User: The target is a DUF6194 domain-containing protein from Actinomycetes.

Target sequence: MSMHDYLESLREYEAVLELAPEAGGPFPEIAWGDHFFYYAPDGQIPQRGQPFATIVTKDYLDDALSRLDAPDRWRLNIHVGRDRFIDLTGEQPRLTSNGATPGANRAWDFAVTDTVIPHPVYRAQGWIAVVNPSSASRAVIADVISQAHADAKRRWHRIR

Starting minibinder: ESRILRLMEEAAVEFVERAEEEGITDEEELKDLLREILRELHERIAEEEEEEEDDEDYDYGFNFLEFYKFLDIASKLILIIVRRSRQ

Here is the predicted structure of the unmutated complex.
């Protein structure tokens, strides 16, 4: 599936609001070209909620390990929560005696394509990523997006 | 104000203070300093979110759009520091 195919798929989920910043809008240039997908049945970006999925197409100062500045590279990011993160990556965060979450970056290749990886920046927050998803990751991504959307819906209704 | 927004504000202050204190005016050195401060910020954000997961009523509140605004400001600060050093 192409990036366009995933964008279309995400737009079809129940009560999804897509935020796609571009020139002329209220968002800073660093966000242009990115796509944020929220569960938002009231049509409003949640003030304290996160998107359940994003698509990014370029490197950032602190997020460059996926080498997205190279041609035709993009990354799908999905908020799966702590339990599914562990199931999908096999990674458990280590706790220190002072309660800090260690940055346990076992030998991950964050530039690998079509492979579920921890999100290079937001892994401790239960985010996974797939660079240029294709046939090998397609089924897992469909399942994971469906779960992330259901989790976002549950969170929205719990707050209300 | 949210705890996450306070952490971002503290990171911005730390960036400016360390750049001035160490006399850093080179663009690449400023970017390296900012990357270090951002890495520390993300660690602190993750710690806050672990604490907040124990609170059923709290949406831990990391907001990608607020973070992007912070990155935009920080990137502009680098350009200002470099430009001032060339005057």
């Amino acid at each position: 599936m192409s990036m366009h195919d995933y964008l279309e798929s995400l737009r079809e989920y129940e009560a999804v609001l897509e935020l796609a910043p571009e020139a002329g809008g209220p968002f800073p240039e660093i966000a242009w070209g990115d796509h944020f997908f929220y569960y938002a049945p009231d049509g409003q970006i949640p003030q304290r909620g996160q998107p359940f999925a994003t698509i990014v197409t370029k490197d950032y100062l602190d997020d460059a390990l996926s080498r997205l500045d190279a041609p035709d590279r993009w990354r799908l990011n999905i908020h799966v929560g702590r339990d599914r993160f562990i199931d999908l990556t096999g990674e458990q965060p280590r706790l220190t005696s002072n309660g800090a979450t260690p940055g346990a970056n076992r030998a991950w290749d964050f530039a690998v394509t079509d492979t579920v990886i921890p999100h290079p920046v937001y892994r401790a927050q239960g985010w996974i990523a797939v660079v240029n998803p294709s046939s090998a990751s397609r089924a897992v991504i469909a399942d994971v997006i469906s779960q992330a959307h259901a989790d976002a819906k549950r969170r929205w209704h719990r707050i209300r | 104000e949210s705890r996450i927004l306070r952490l971002m504000e503290e990171a911005a202050v730390e960036f400016v203070e360390r750049a001035e204190e160490e006399g850093i005016t080179d663009e690449e050195e400023l970017k390296d300093l900012l990357r270090e401060i951002l890495r520390e910020l993300h660690e602190r954000i993750a710690e806050e979110e672990e604490e907040e997961e124990d609170d059923e009523d709290y949406d831990y509140g990391f907001n990608f759009l607020e973070f992007y605004k912070f990155l935009d400001i920080a990137s502009k600060l680098i350009l200002i520091i470099v430009r001032r050093s060339r005057q």

All structures and binding outcomes here are computed, and none has been checked by experiment.

What do the binder changes Glu47Ala and Glu49Pro do?

Advisor: Together they are predicted to leave binding about the same. Both sit in helix 2, where Glu47 has no steady contact and Glu49 only grazes the target. The pose shifts: Ala47 makes a backbone hydrogen bond to target Arg94, which Pro49 brushes, and binder Asp55 forms a salt bridge with target Arg82, while binder Asp59 leaves target Arg48. Gains and losses may cancel. The starting design remains the running best.

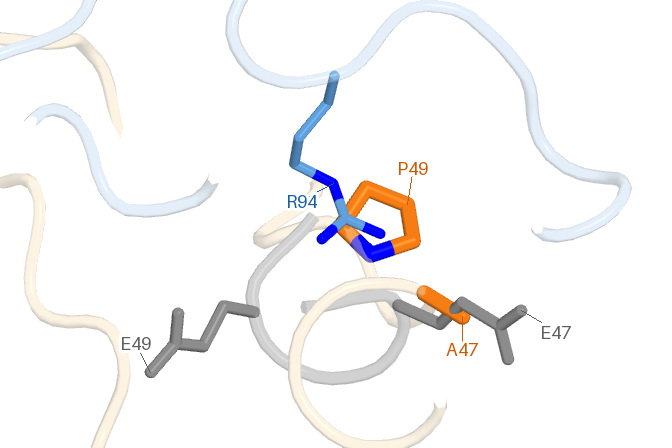
Glu47Ala and Glu49Pro near target Arg94, with the old binder laid onto the new pose, old side chains gray, new ones orange and target residues blue. The close-ups each come from a single predicted structure, whose polar contacts are dashed; a bond that most other predictions lack is treated as absent in the text.

User: What about Tyr58Gly with Tyr60Asp, in the binder's loop?

Advisor: Affinity is expected to hold steady, so neither is kept. The tyrosines only skim target Arg48 and Gln50, respectively. Gly58 has no steady contact, and Asp60 brushes Arg48 without forming a salt bridge. The two rings apparently contribute little in this design.

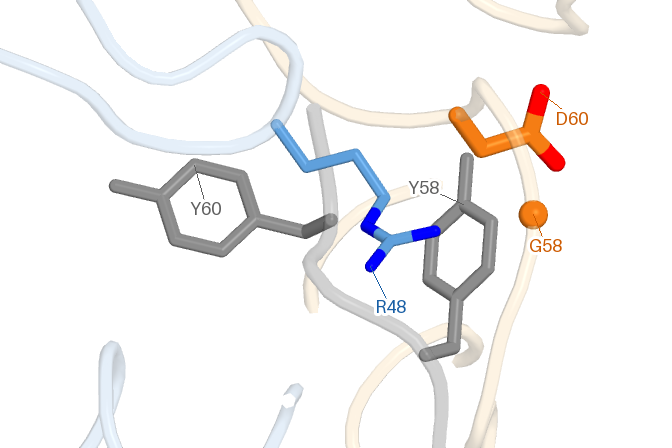
Tyr58Gly and Tyr60Asp near target Arg48, with the old binder laid onto the new pose.

User: How does a variant with His42Glu and Lys69Asn fare?

Advisor: It is predicted to weaken binding and is dropped. Binder His42, in helix 2, rests against target Val121 and Tyr122. Glutamate keeps only Val121 and brings its negative charge close to target Asp62. Position 69, in helix 3, just grazes target Pro28 either way. The lost ring contact and the repulsion make position 42 the likelier cause, though the pair cannot prove it.

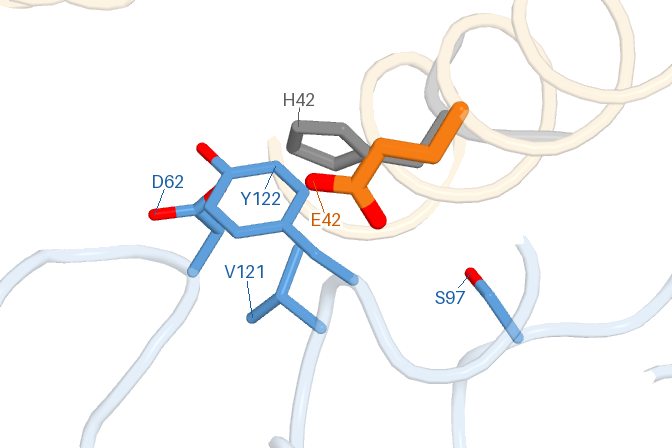
His42Glu beside target Asp62, Val121 and Tyr122.

User: And Glu53Gln with Asn63Ser?

Advisor: No real difference in binding is predicted, and the running best stands. Binder position 53, in helix 2, has no steady contact before or after. In the loop, Ser63 trades asparagine's faint touch on target Gln47 for one on Gln50. Binder Phe62 gains a backbone hydrogen bond to target Gln50, with no evident benefit.

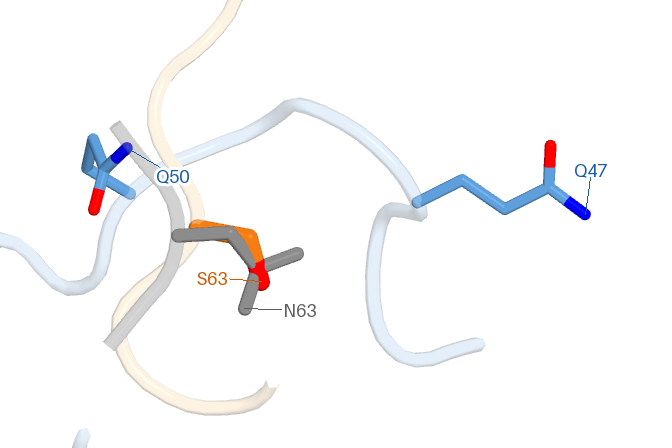
Asn63Ser near target Gln47 and Gln50.

User: What happens with Asn63Asp and Phe64Pro?

Advisor: This variant is expected to enhance affinity and becomes the running best. Where Asn63 hardly reaches the target, Asp63 hydrogen-bonds to target Tyr38 and lies against both it and Pro51. At the start of helix 3, Pro64 keeps phenylalanine's contacts with target Tyr122 and Trp127, gives up Phe36 and Thr54, and adds Pro51.

Aspartate often caps a helix, and proline suits a first turn, so the pair may steady the helix while fitting this aromatic patch. Neither can be credited alone.

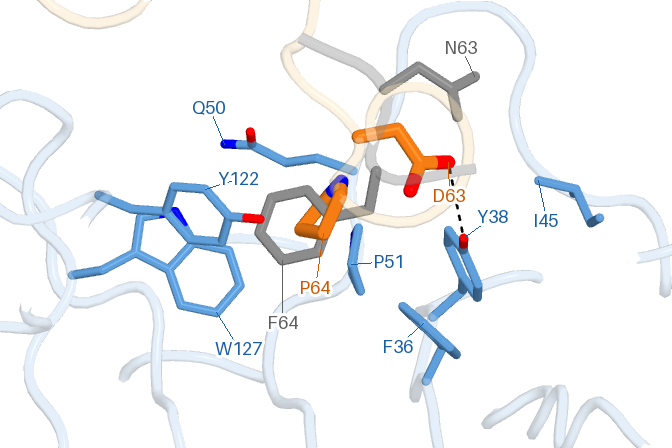
Asn63Asp and Phe64Pro among target Tyr38, Pro51, Tyr122 and Trp127.

User: What is the effect of Phe62Glu with Leu65Ile?

Advisor: Binding is predicted to weaken sharply, and both are discarded. In the running best, the binder's loop residue Phe62 lies against target Tyr122 and Gln125, and Leu65 in helix 3 meets target Phe27 and Phe36. The variant cannot be placed reliably on the target, so its contacts are unknown. A charge replacing a hydrophobic ring could be costly, as could the reshaped side chain at 65.

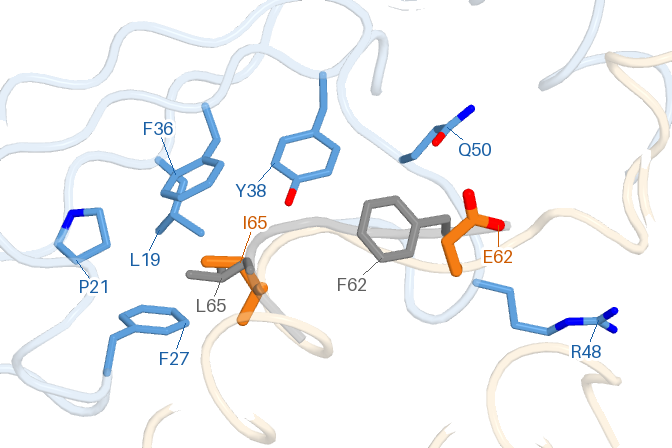
Phe62Glu and Leu65Ile, with target Phe27, Phe36, Tyr38 and Gln50.

User: How about Arg35Phe and Glu47Thr in helix 2?

Advisor: They are expected to reduce affinity greatly, so the running best stays. Binder Arg35 leans on target Leu61 and hydrogen-bonds to its backbone. Phenylalanine cannot donate that bond and only skims target Asp62. Position 47 merely moves its light touch from target Arg94 to Leu95. Elsewhere, binder Phe62 and Phe67 lose contacts, while His42 and Leu71 gain some. Losing the arginine's hold seems the likelier cause.

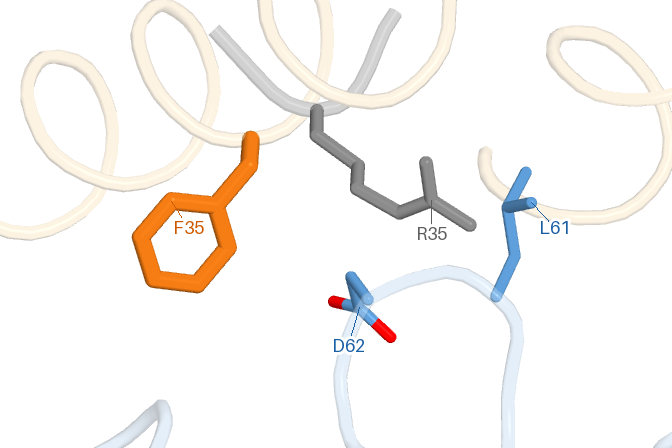
Arg35Phe beside target Leu61 and Asp62.

User: What do Glu48Val and Lys69Met do?

Advisor: The pair is predicted to strengthen binding and is carried forward. Binder position 48, in helix 2, makes no steady contact in either form. Met69 covers target Phe27 and Pro28, as Lys69 does in the running best, but an uncharged side chain plausibly suits that nonpolar surface better. Binder His42 also gains a backbone hydrogen bond to target Gln125. The two changes' shares cannot be separated.

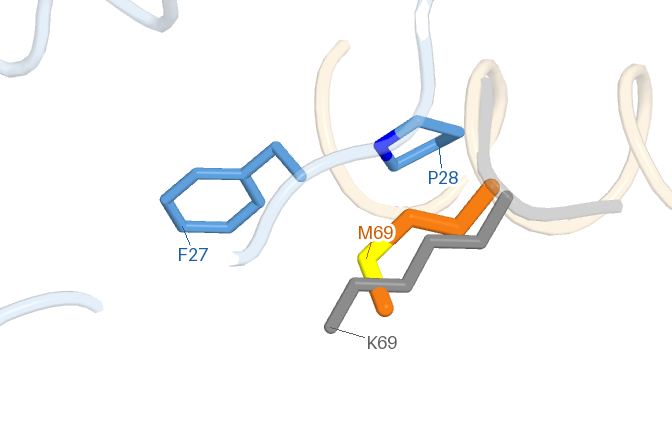
Lys69Met beside target Phe27 and Pro28.

User: What about His42Lys by itself?

Advisor: A large drop in affinity is expected, and histidine stays. Binder Lys42 keeps target Val121 and forms a salt bridge with Asp62, but loses Tyr122 and both of histidine's hydrogen bonds to Gln125. Binder Ile45, Ala46 and Tyr60 lose contacts too. Variants with either charge at 42 lose Tyr122 and fare worse, which suggests that histidine's compact, polar ring matters more than complementing Asp62.

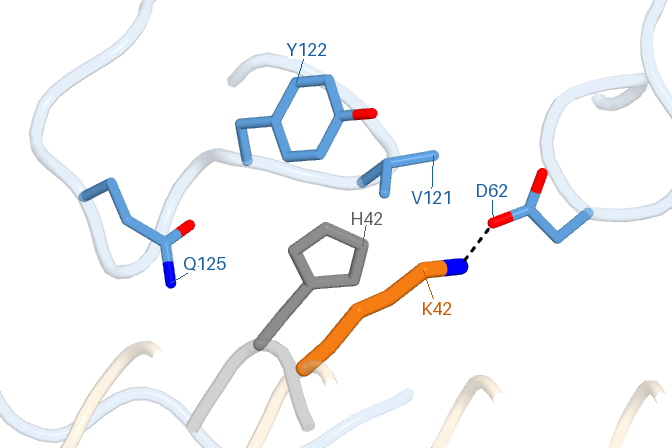
His42Lys among target Asp62, Val121, Tyr122 and Gln125.

User: And Tyr68Ile, in helix 3?

Advisor: This single change is predicted to strengthen binding, giving a new running best. Isoleucine meets the same target residues as tyrosine: Ala31, Phe36 and Tyr60. Further along the helix, binder Leu71 now reaches target Tyr60, and binder Asp72 reaches target Ile30. The smaller, wholly nonpolar side chain may let the helix settle more snugly.

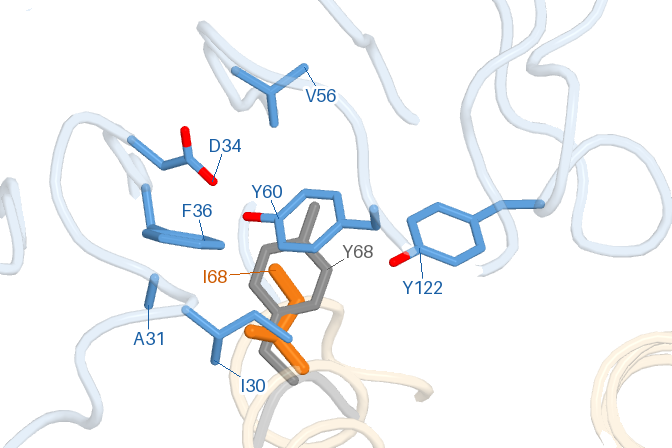
Tyr68Ile among target Ile30, Ala31, Phe36 and Tyr60.

User: How do Leu65Ile and Ile78Glu work out?

Advisor: They are expected to reduce affinity substantially and are not kept. Binder Ile65 still meets target Phe27 and Phe36, while Glu78, later in helix 3, loses isoleucine's faint touch on target Leu61. Binder Pro64 gains target Phe36, but His42 loses a hydrogen bond to target Gln125, and Ala46 and Phe62 also lose contacts. Isoleucine branches next to the backbone and might nudge the helix, though the local contacts do not explain so large a loss.

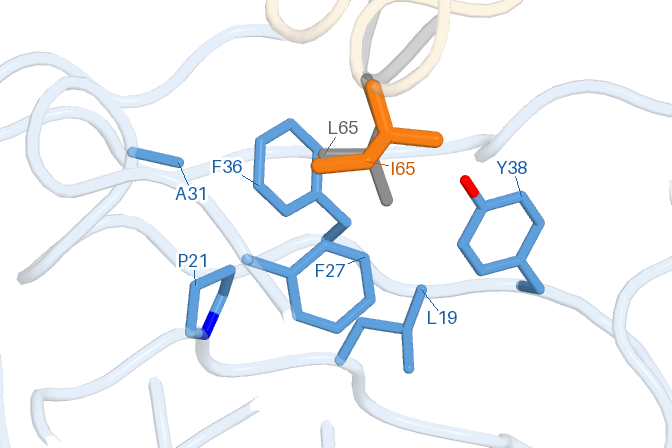
Leu65Ile near target Leu19, Phe27 and Phe36.

User: What comes of Glu56Asp with Tyr58Pro?

Advisor: Predicted binding is essentially unchanged, as is the running best. These binder loop positions begin without steady contacts. Afterwards both graze target Arg158, and Pro58 also brushes Ile159, apparently too lightly to matter.

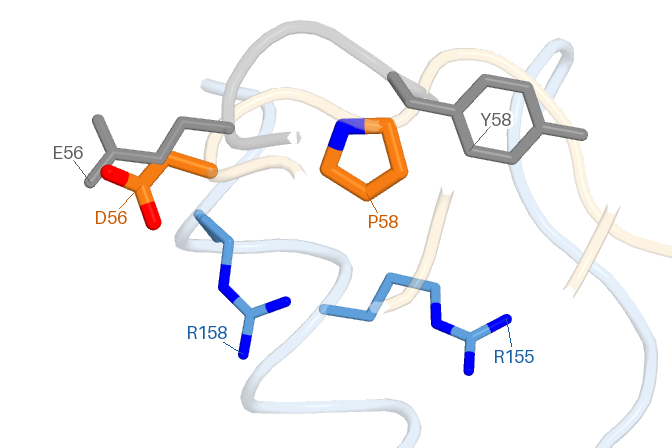
Glu56Asp and Tyr58Pro near target Arg155 and Arg158.

User: And Glu43Lys with Leu65Val?

Advisor: This variant is predicted to weaken binding and is set aside. In helix 2, Lys43 loses glutamate's light contacts with target Arg94, Leu95 and Ala124. Val65 keeps target Phe27 and Phe36 and adds Leu19, but binder Phe62 loses its backbone hydrogen bond to target Gln50, and binder Asp63 and Ile68 each lose a contact. Like isoleucine, valine branches early and suits helices less than leucine. That fits all three variants at 65, although each carries a second change.

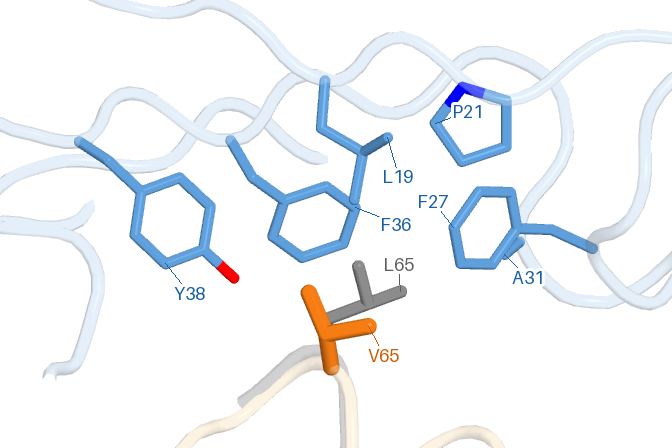
Leu65Val near target Leu19, Phe27 and Phe36.

User: What do Ala46Phe and Gly61Asp do?

Advisor: Affinity is expected to fall, so neither is adopted. Binder Ala46, in helix 2, nestles against target Arg94 and Ala124, whereas phenylalanine only skims Leu95 and Gln125. Binder His42 and Ile45 lose their hydrogen bonds and packing, respectively, with target Gln125, as if the bulky ring pushed the helix away. In the loop, Asp61 retains only Arg48 among glycine's faint target contacts, and lost flexibility may also contribute.

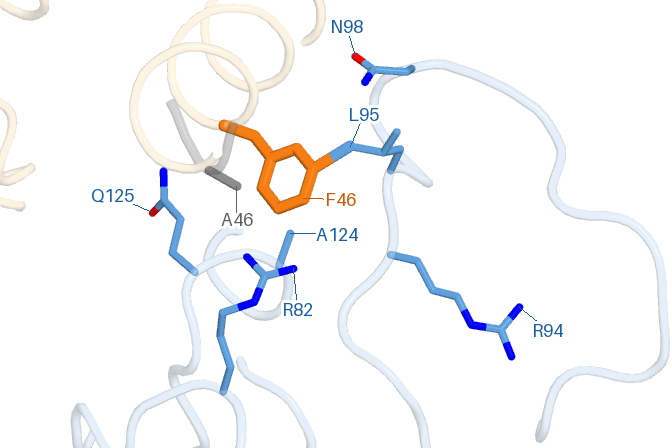
Ala46Phe near target Arg94, Leu95, Ala124 and Gln125.

User: How about Glu49Gln with Phe62Leu?

Advisor: Binding is predicted to stay about level, and the changes are not kept. Binder Gln49 settles against target Gln125, which glutamate only brushes. Leu62 preserves phenylalanine's contacts with target Tyr122 and Gln125 and the backbone hydrogen bond to Gln50. Set beside the glutamate variant, this suggests that position 62 needs hydrophobic bulk but not necessarily a ring.

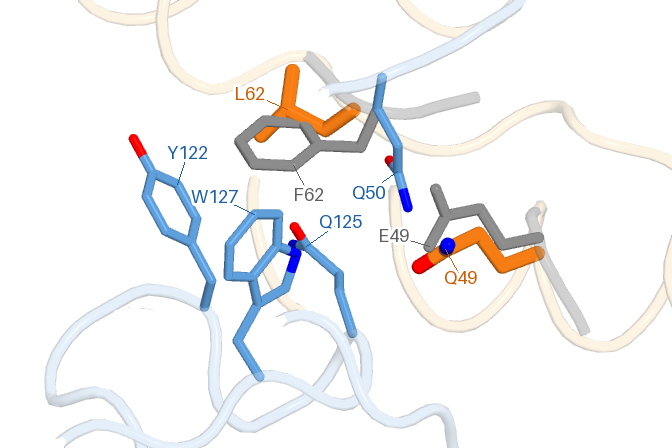
Glu49Gln and Phe62Leu near target Gln50, Tyr122 and Gln125.

User: Which design is best overall?

Advisor: The one carrying Glu48Val, Asn63Asp, Phe64Pro, Tyr68Ile and Lys69Met. It is predicted to bind far more strongly than the start, with a confidently modelled interface.

Final sequence: ESRILRLMEEAAVEFVERAEEEGITDEEELKDLLREILRELHERIAEVEEEEEDDEDYDYGFDPLEFIMFLDIASKLILIIVRRSRQ

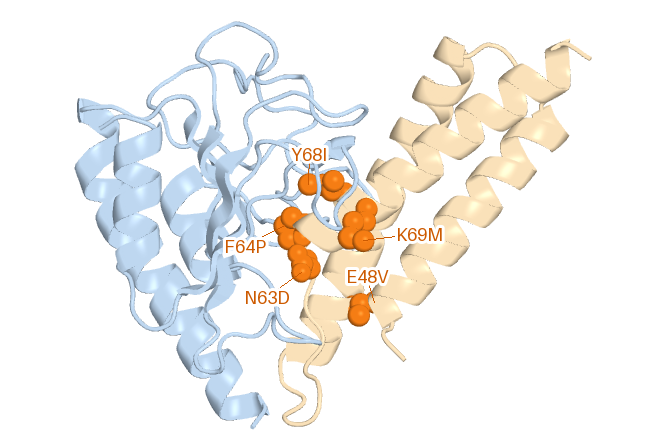
The final complex, with the target pale blue, the binder pale orange and side chains that differ from the start as orange spheres.

User: What does this target want from a binder?

Advisor: The predictions favor a largely nonpolar face on helix 3: Pro64 against target Tyr122 and Trp127, Leu65 against Phe27 and Phe36, Ile68 against Ala31, Phe36 and Tyr60, and Met69 against Phe27 and Pro28. Just before it, they favor phenylalanine or leucine at 62, and Asp63 bonding to target Tyr38.

On helix 2, they favor Arg35 for the backbone of target Leu61, His42 for target Tyr122 and Gln125, and a small residue at 46. Binder Glu47, Glu50 and Glu53 form salt bridges with target Arg82 or Arg94 in the final model, though their value is unproven. Binder positions 49, 56 and 58 appear tolerant.

The predictions argue most directly against lysine at 42, despite its salt bridge. From paired changes, they also discourage glutamate at 42 or 62, phenylalanine at 35 or 46, and isoleucine or valine at 65.